A leucine in a surface loop of the target, an N-acetyltransferase from Alphaproteobacteria, lies where two helices of an 80-residue minibinder meet the enzyme. Beside it, strands offer a nonpolar patch with charged residues around the rim. All structures here are computer models, and every effect on binding is predicted from them rather than measured.

The target sequence is: MPDAERPKKAAPSASETVGREDWPSKGRYRIVVDGVEAEMTYSRAGKELIIIDHTDVPAALRGRKVGERLARQAVEDARREGVAIIPLCPFAKAQIERHPEWQDVLRK

The starting binder is: QSLRSLFEEALASAKKYEDADEAKLFEAFLNFLRRQLELMEQDAGRGGRRSYEDYATPEDVRENFAIILEEVERRRRRRR

Predicted starting complex, target first:
């Protein structure tokens, strides 16, 4: 049986990219690194505001800036969309506090 | 005691504003609080380990509730 049936899937290269799932009332950011998933979830309140209510970065991914990458994507999207952020979860709050250049998106 | 009373206030407020954007603000706070309570309960005997940055302190919870109330008040002013 020849090896010509090997799949040409490029799924591993997408594992380093932050993905977004967005719905009218909520959404989440996610990334997979070394087969381990991290996420940051939010709620929407109107067109102008998201509320980040949960962040889950497994211990196996700590120290690899995964949480920073999730927060950065949320900030960049908020700027692009003209949306403000209220970060409730302590991780997202700390990430934004560490980056003065992100704080223009905060609702306060 | 204080976390329970904040949870009860948020729940009552969410029921009062179920169909409004204000209800969505309280629902977001409740989602945050529910996840925090779940984390505390699940970690209590498992030997699993989360950093201290994953947990909100009682002060953080009170501050978050105040932030939600301020946003509700801000929206009410805009409707005048």

That leucine is Leu88. From the binder's second helix, Phe32 rests against it and against the target's Asp53 and Cys89, while Leu25 and Ala28 cover target Ile51. From the third helix, Asn64 hydrogen-bonds to the Leu88 backbone, Ile67 meets target Ile86, and a charged stretch faces target Glu48 and Arg107. Each variant changes the binder and is compared with the parent sequence, meaning the best design so far.

Changing arginine 50 to tyrosine and arginine 75 to methionine leaves the ranking about the same. On the third helix, Arg75 gives up a hydrogen bond to the backbone of target Ala45 and a salt bridge to target Glu48, but its charge also leaves the vicinity of target Arg107, which may compensate. Tyr50, in the binder's loop, only grazes the target. Neither change is kept.

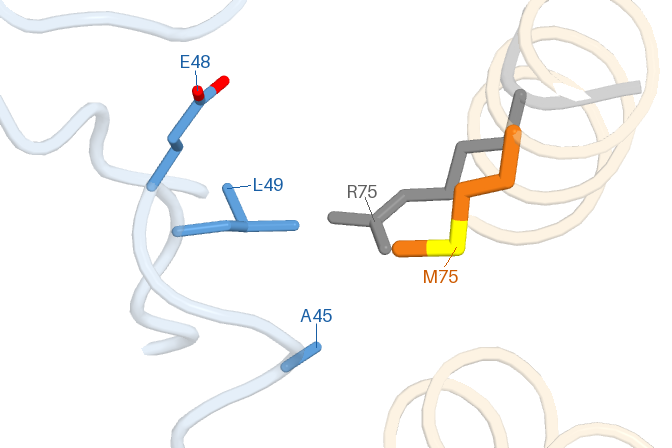
Arginine 75 to methionine near Ala45, Glu48 and Leu49, with the old side chain in gray, the new one in orange and target residues in blue. Only one of the repeated predictions is pictured each time, with dashes for its possible hydrogen bonds; the text goes by what most predictions agree on, which may be fewer bonds.

Asparagine 64 to histidine with glutamate 71 to aspartate ranks worse. His64 still leans on target Leu88 but no longer hydrogen-bonds to its backbone or to target Lys93. The shorter Asp71 keeps the salt bridge to target Arg107 while losing its packing against the target's Leu49, Ile86 and Arg107. Either loss could matter.

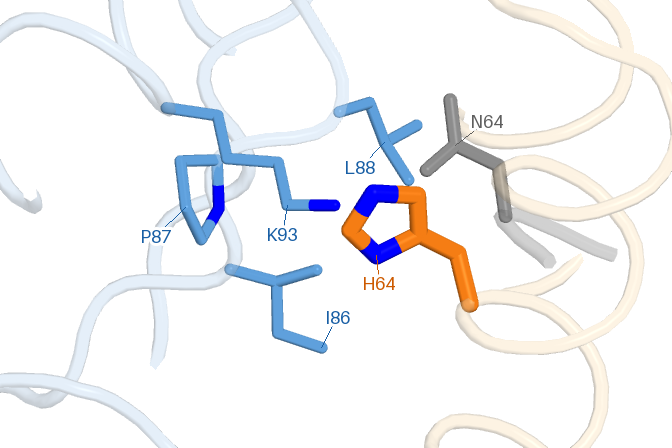
Asparagine 64 to histidine, beside target Ile86, Pro87, Leu88 and Lys93.

Leucine 25 to phenylalanine with phenylalanine 32 to glutamate is expected to hurt greatly. The model cannot place this binder reliably, so there are no new contacts to read. Trading a ring for a carboxylate beside target Asp53 and Leu88 plausibly costs packing and adds repulsion, though the added bulk at binder position 25 may contribute.

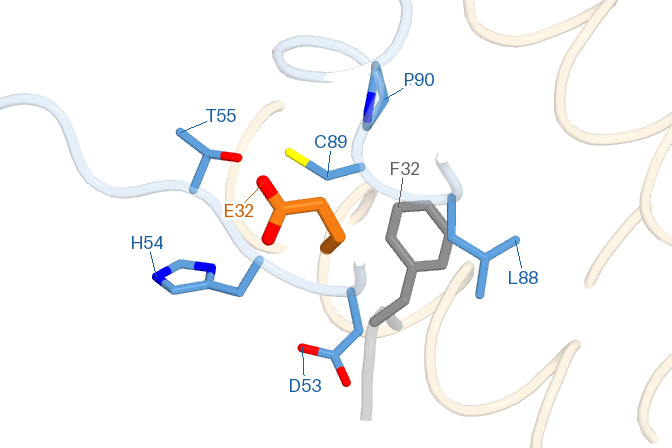
Phenylalanine 32 to glutamate, among target residues including Asp53, Leu88 and Cys89.

With serine 51 to proline and arginine 75 to methionine, the variant ranks about level. Pro51 brings the binder's loop against target Arg62, and binder Leu39 reaches target His54, while Met75 again forfeits the arginine's polar contacts. The gains and losses may simply cancel, and the parent sequence stays.

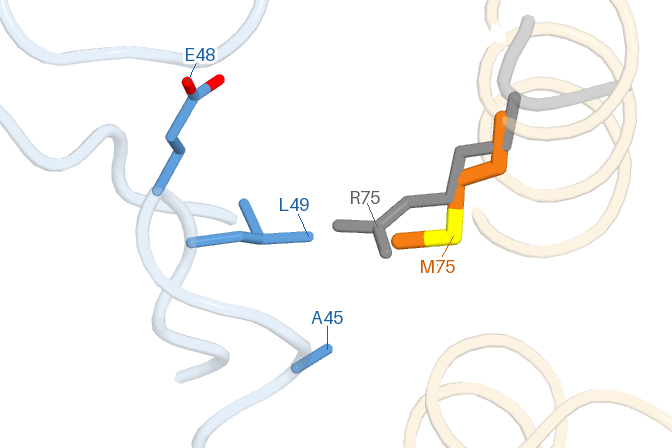
Arginine 75 to methionine, with target Ala45, Glu48 and Leu49.

The variant carrying leucine 25 to serine and alanine 28 to arginine ranks far worse, with no dependable binding orientation. Both original side chains lie on target Ile51. Serine offers little nonpolar surface, and arginine puts a long, charged chain where a methyl group sat, so together they probably undo that packing.

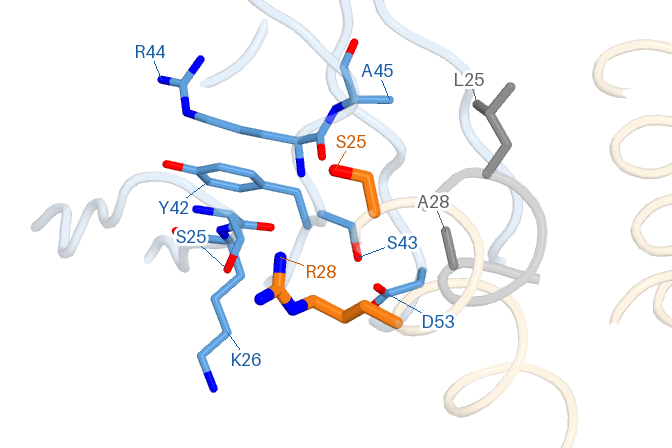
Leucine 25 to serine and alanine 28 to arginine, laid onto the earlier design's pose near target Ser43, Arg44, Ala45 and Asp53.

Aspartate 21 to tyrosine with glutamate 63 to aspartate is expected to make little difference. Tyr21 settles onto the target's Ala45 and Gly46, and binder Arg35 gains a salt bridge to target Glu39. In exchange, binder Leu25 loses its packing and Arg75 its hydrogen bond, so the ring seems to displace contacts as it adds them. Binder position 63 had only brushed target Lys93. The pair is not retained.

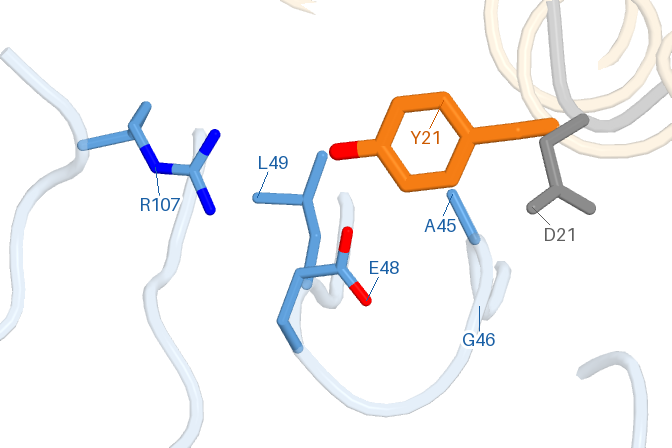
Aspartate 21 to tyrosine, with target Ala45, Gly46, Glu48, Leu49 and Arg107.

Phenylalanine 32 to tyrosine with serine 51 to aspartate ranks about even with the parent sequence, which stands. Tyr32 covers the target's Asp53, Leu88 and Cys89 just as phenylalanine does, suggesting room for a hydroxyl. Asp51 makes only glancing contact around target Asp56 and Arg62.

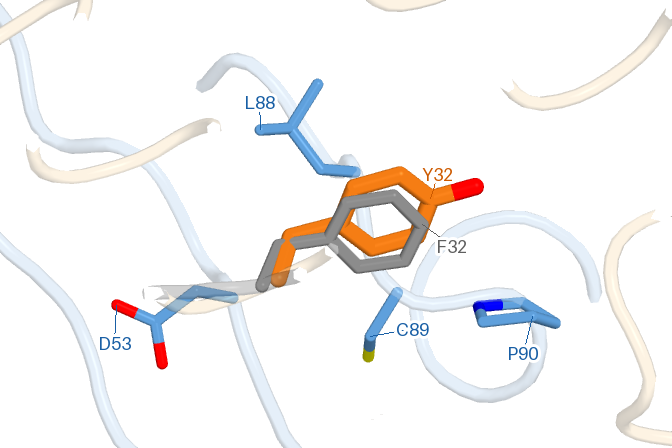
Phenylalanine 32 to tyrosine, beside target Asp53, Leu88, Cys89 and Pro90.

Changing serine 51 to leucine and asparagine 64 to valine is expected to hurt badly. Val64 packs against the target's Ile86 and Leu88, but its side chain cannot hydrogen-bond to the Leu88 backbone or Lys93. Since Leu51 hardly reaches the target, the missing amide is the likelier cause, consistent with the histidine variant.

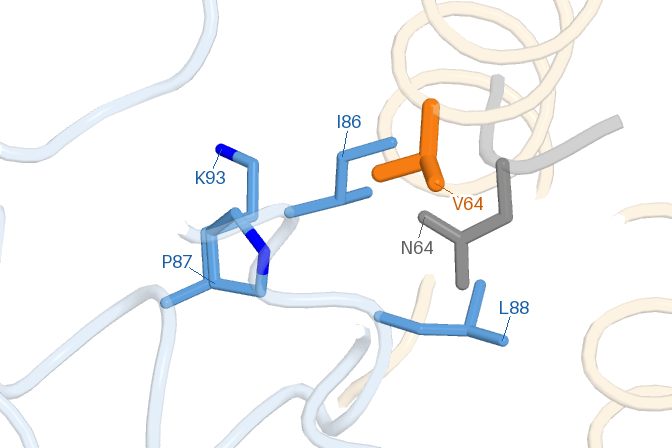
Asparagine 64 to valine, with target Ile86, Pro87, Leu88 and Lys93.

Lysine 24 to asparagine with asparagine 31 to isoleucine ranks better. On the second helix, Lys24 only skims the target's Arg44 and Ala45, whereas Asn24 hydrogen-bonds to the Arg44 backbone. Ile31 lies on target Asp53 as its predecessor did. A short amide may be easier to fix in place than a flexible lysine, and isoleucine may suit the helix better than asparagine, but their contributions cannot be separated. Both enter the parent sequence.

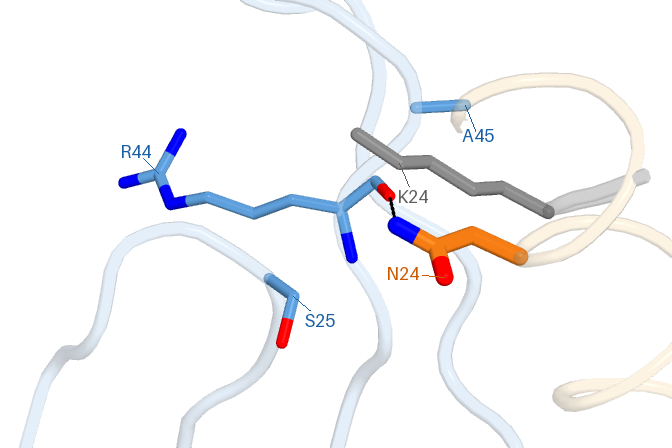
Lysine 24 to asparagine, near target Ser25, Arg44 and Ala45.

Tyrosine 52 to glutamine with isoleucine 68 to phenylalanine ranks far worse. Neither residue at binder loop position 52 holds a steady target contact here. Ile68, on the third helix, touches target Leu88, and Phe68 does not, perhaps because the ring fits that space poorly. Binder Phe29 picks up Leu88, while binder Gln36 leaves target Pro90.

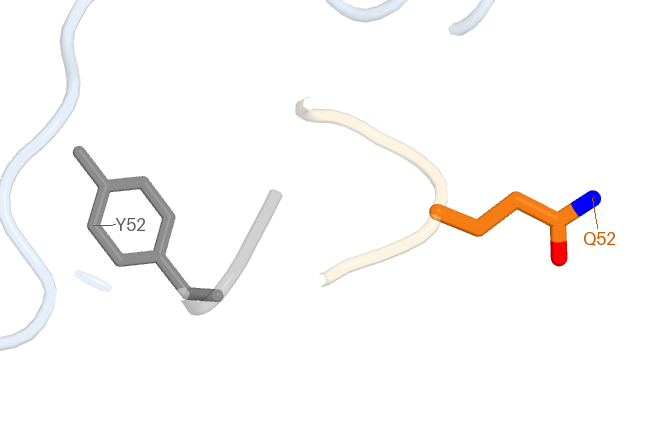
Tyrosine 52 to glutamine, with the old binder laid onto the new pose and no target residue close enough to draw.

Arginine 46 to glycine with valine 61 to alanine is expected to help. Neither position engages the target before or after, so direct contacts do not explain the gain. Binder Phe29 now reaches target Leu88, which may reflect a small adjustment between the helices, although that contact also appeared in the previous, much poorer variant. Both changes are carried forward.

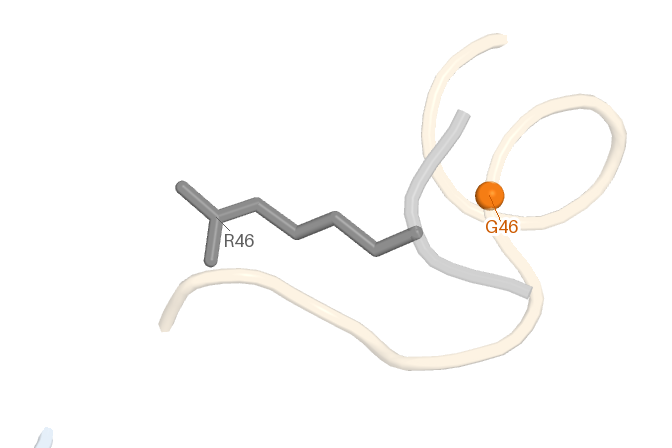
Arginine 46 to glycine, with no target residue near enough to be shown.

The combination of alanine 28 to leucine and phenylalanine 32 to methionine ranks far worse. The binder shifts: Leu28 meets target Ser43 instead of Ile51, and Met32 trades target Asp53 for Pro90. The binder's Asp21 and Asn24 lose their hydrogen bonds to the backbones of target Gly46 and Arg44. A larger residue at position 28 may be levering this end of the helix away.

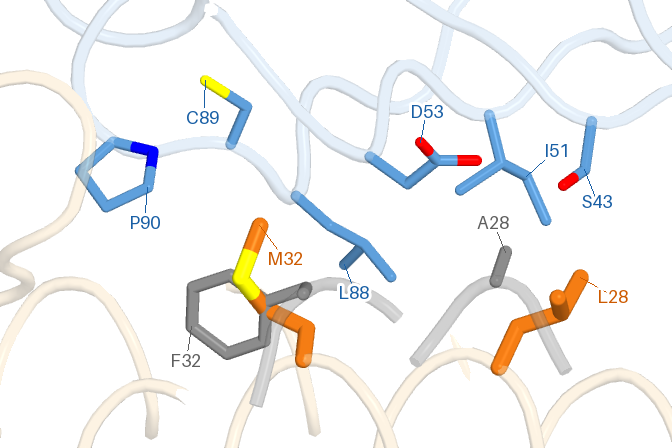
Phenylalanine 32 to methionine and alanine 28 to leucine, with target Ser43, Ile51, Asp53, Leu88, Cys89 and Pro90.

Phenylalanine 32 to tyrosine with serine 51 to arginine is expected to hurt. Tyr32 preserves the ring's contacts, while Arg51 loses serine's light touch on the target's Val57 and Ala59. The earlier tolerance of tyrosine points toward the arginine, but the parent sequence has since changed, and the contacts explain little.

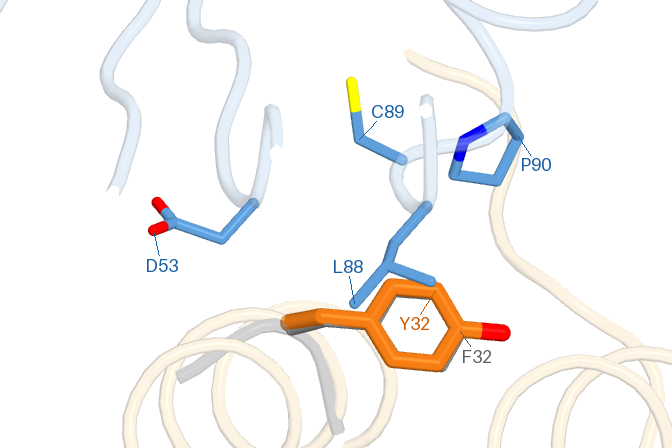
Phenylalanine 32 to tyrosine, shown with target Asp53, Leu88, Cys89 and Pro90.

With leucine 25 to phenylalanine and phenylalanine 32 to histidine, the design ranks far worse. Phe25 adds contact with target Leu49, yet neighbouring binder Asp21 comes off the target's Ala45 and Gly46. The smaller, more polar His32 loses target Cys89, and binder Gln36 loses target Pro90. Crowding at one position and underfilling at the other would fit this pattern.

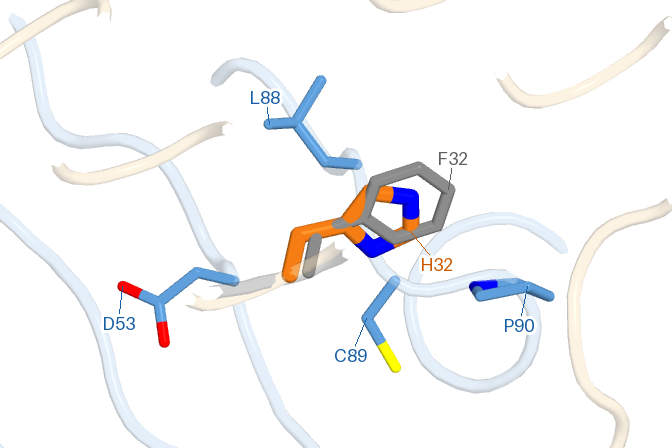
Phenylalanine 32 to histidine, near target Asp53, Leu88, Cys89 and Pro90.

Phenylalanine 32 to aspartate with alanine 56 to glycine ranks worse. Asp32 keeps the same target neighbours and even forms a backbone-to-backbone hydrogen bond with target Asp53, but binder Phe29 leaves target Leu88. A small acid beside another acid is probably a poor substitute for the ring. Gly56 still skims target Pro90 and may loosen the binder's loop.

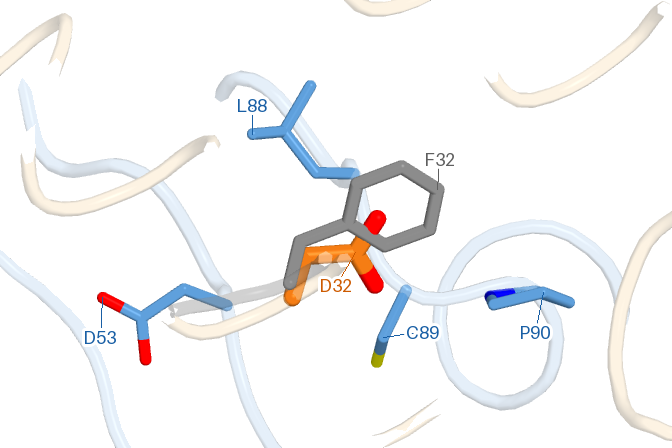
Phenylalanine 32 to aspartate, beside target Asp53, Leu88, Cys89 and Pro90.

Changing alanine 28 to lysine and arginine 35 to serine is expected to hurt. Lys28 spreads across the target's Ser43, Ala45 and Ile51, but binder Asp21 and Asn24 lose their hydrogen bonds, as they did with leucine here. Ser35 gives up the arginine's packing on target His54 and its salt bridge to target Asp56. New binder contacts with target Pro87 and Lys93 apparently do not compensate.

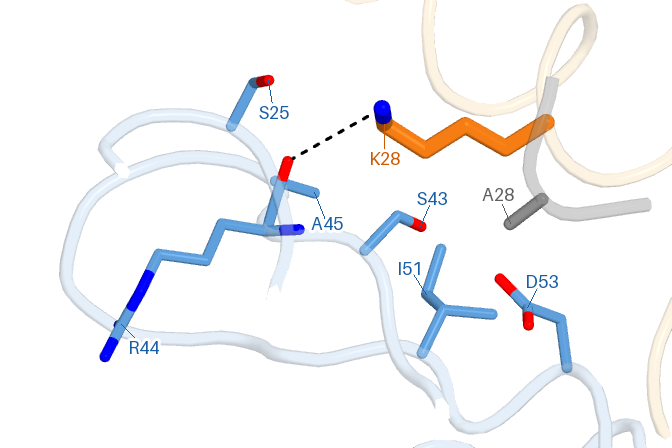
Alanine 28 to lysine, among target residues including Ser43, Arg44, Ala45 and Ile51.

Aspartate 21 to arginine with isoleucine 67 to aspartate ranks far worse, and the model finds no convincing placement. In the parent sequence, Asp21 hydrogen-bonds to the backbone of target Gly46, and Ile67 covers target Ile86. Reversing the first residue's charge or setting a carboxylate against that nonpolar side chain could each be damaging.

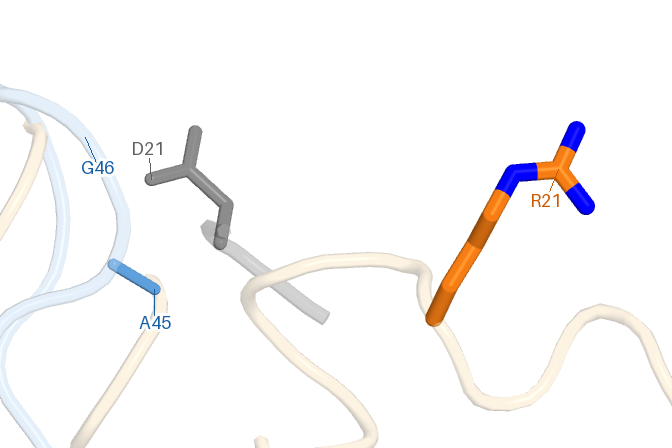
Aspartate 21 to arginine, laid onto the earlier design's pose beside target Ala45 and Gly46.

Alanine 56 to asparagine with arginine 75 to valine is expected to hurt considerably. Val75 loses the arginine's contacts with target Ala45 and Glu48, Asn56 remains marginal at target Pro90, and binder Asn64 loses its hydrogen bond to target Lys93. Since methionine was tolerated at position 75, losing arginine seems an incomplete explanation. Valine's weaker helix preference or the loop change may contribute.

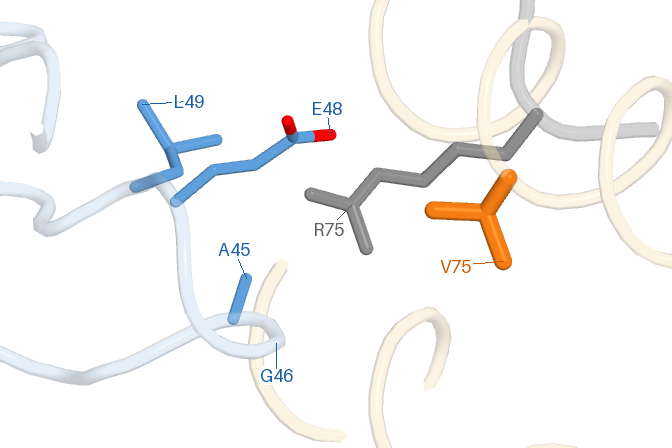
Arginine 75 to valine, with target Ala45, Gly46, Glu48 and Leu49.

The best design overall carries lysine 24 to asparagine, asparagine 31 to isoleucine, arginine 46 to glycine and valine 61 to alanine. It ranks far better than the start, and its interface is predicted with confidence.

Its sequence is: QSLRSLFEEALASAKKYEDADEANLFEAFLIFLRRQLELMEQDAGGGGRRSYEDYATPEDARENFAIILEEVERRRRRRR

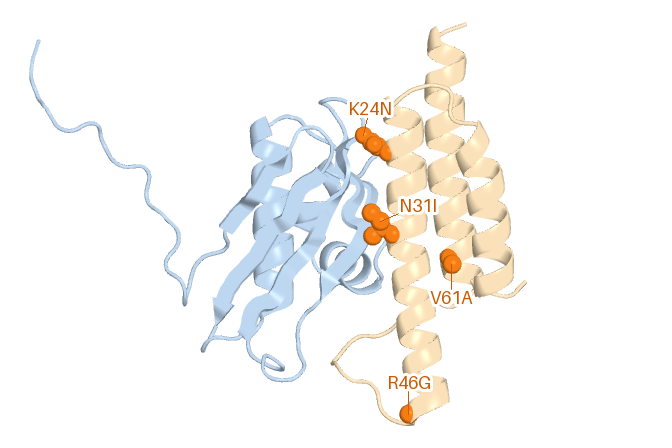
The whole final complex, with the target in pale blue, the binder in pale orange and side chains that differ from the start as orange spheres.

For this target, the predictions favor a closely fitted nonpolar centre edged with hydrogen bonds to the target's backbone, though paired changes make each position's role an inference. On the binder, that means phenylalanine at 32, supported by Phe29 and Ile68, around target Leu88, with Leu25 and a small Ala28 over target Ile51 and Ile67 on target Ile86. Short polar side chains, the binder's Asp21, Asn24 and Asn64, reach the backbones of target Gly46, Arg44 and Leu88 respectively. At the rim, binder Arg35 and Glu71 complement target Asp56 and Arg107. Binder Ile31 is favored alongside Asn24, as is the pair Gly46 and Ala61, which makes no steady target contact.

The predictions disfavor variants with added bulk at binder positions 25, 28 or 68, an acid at 32 or 67, methionine or histidine at 32, or loss of the amide at 64. Extra contacts bring no expected benefit when they displace the packing and backbone hydrogen bonds already in place.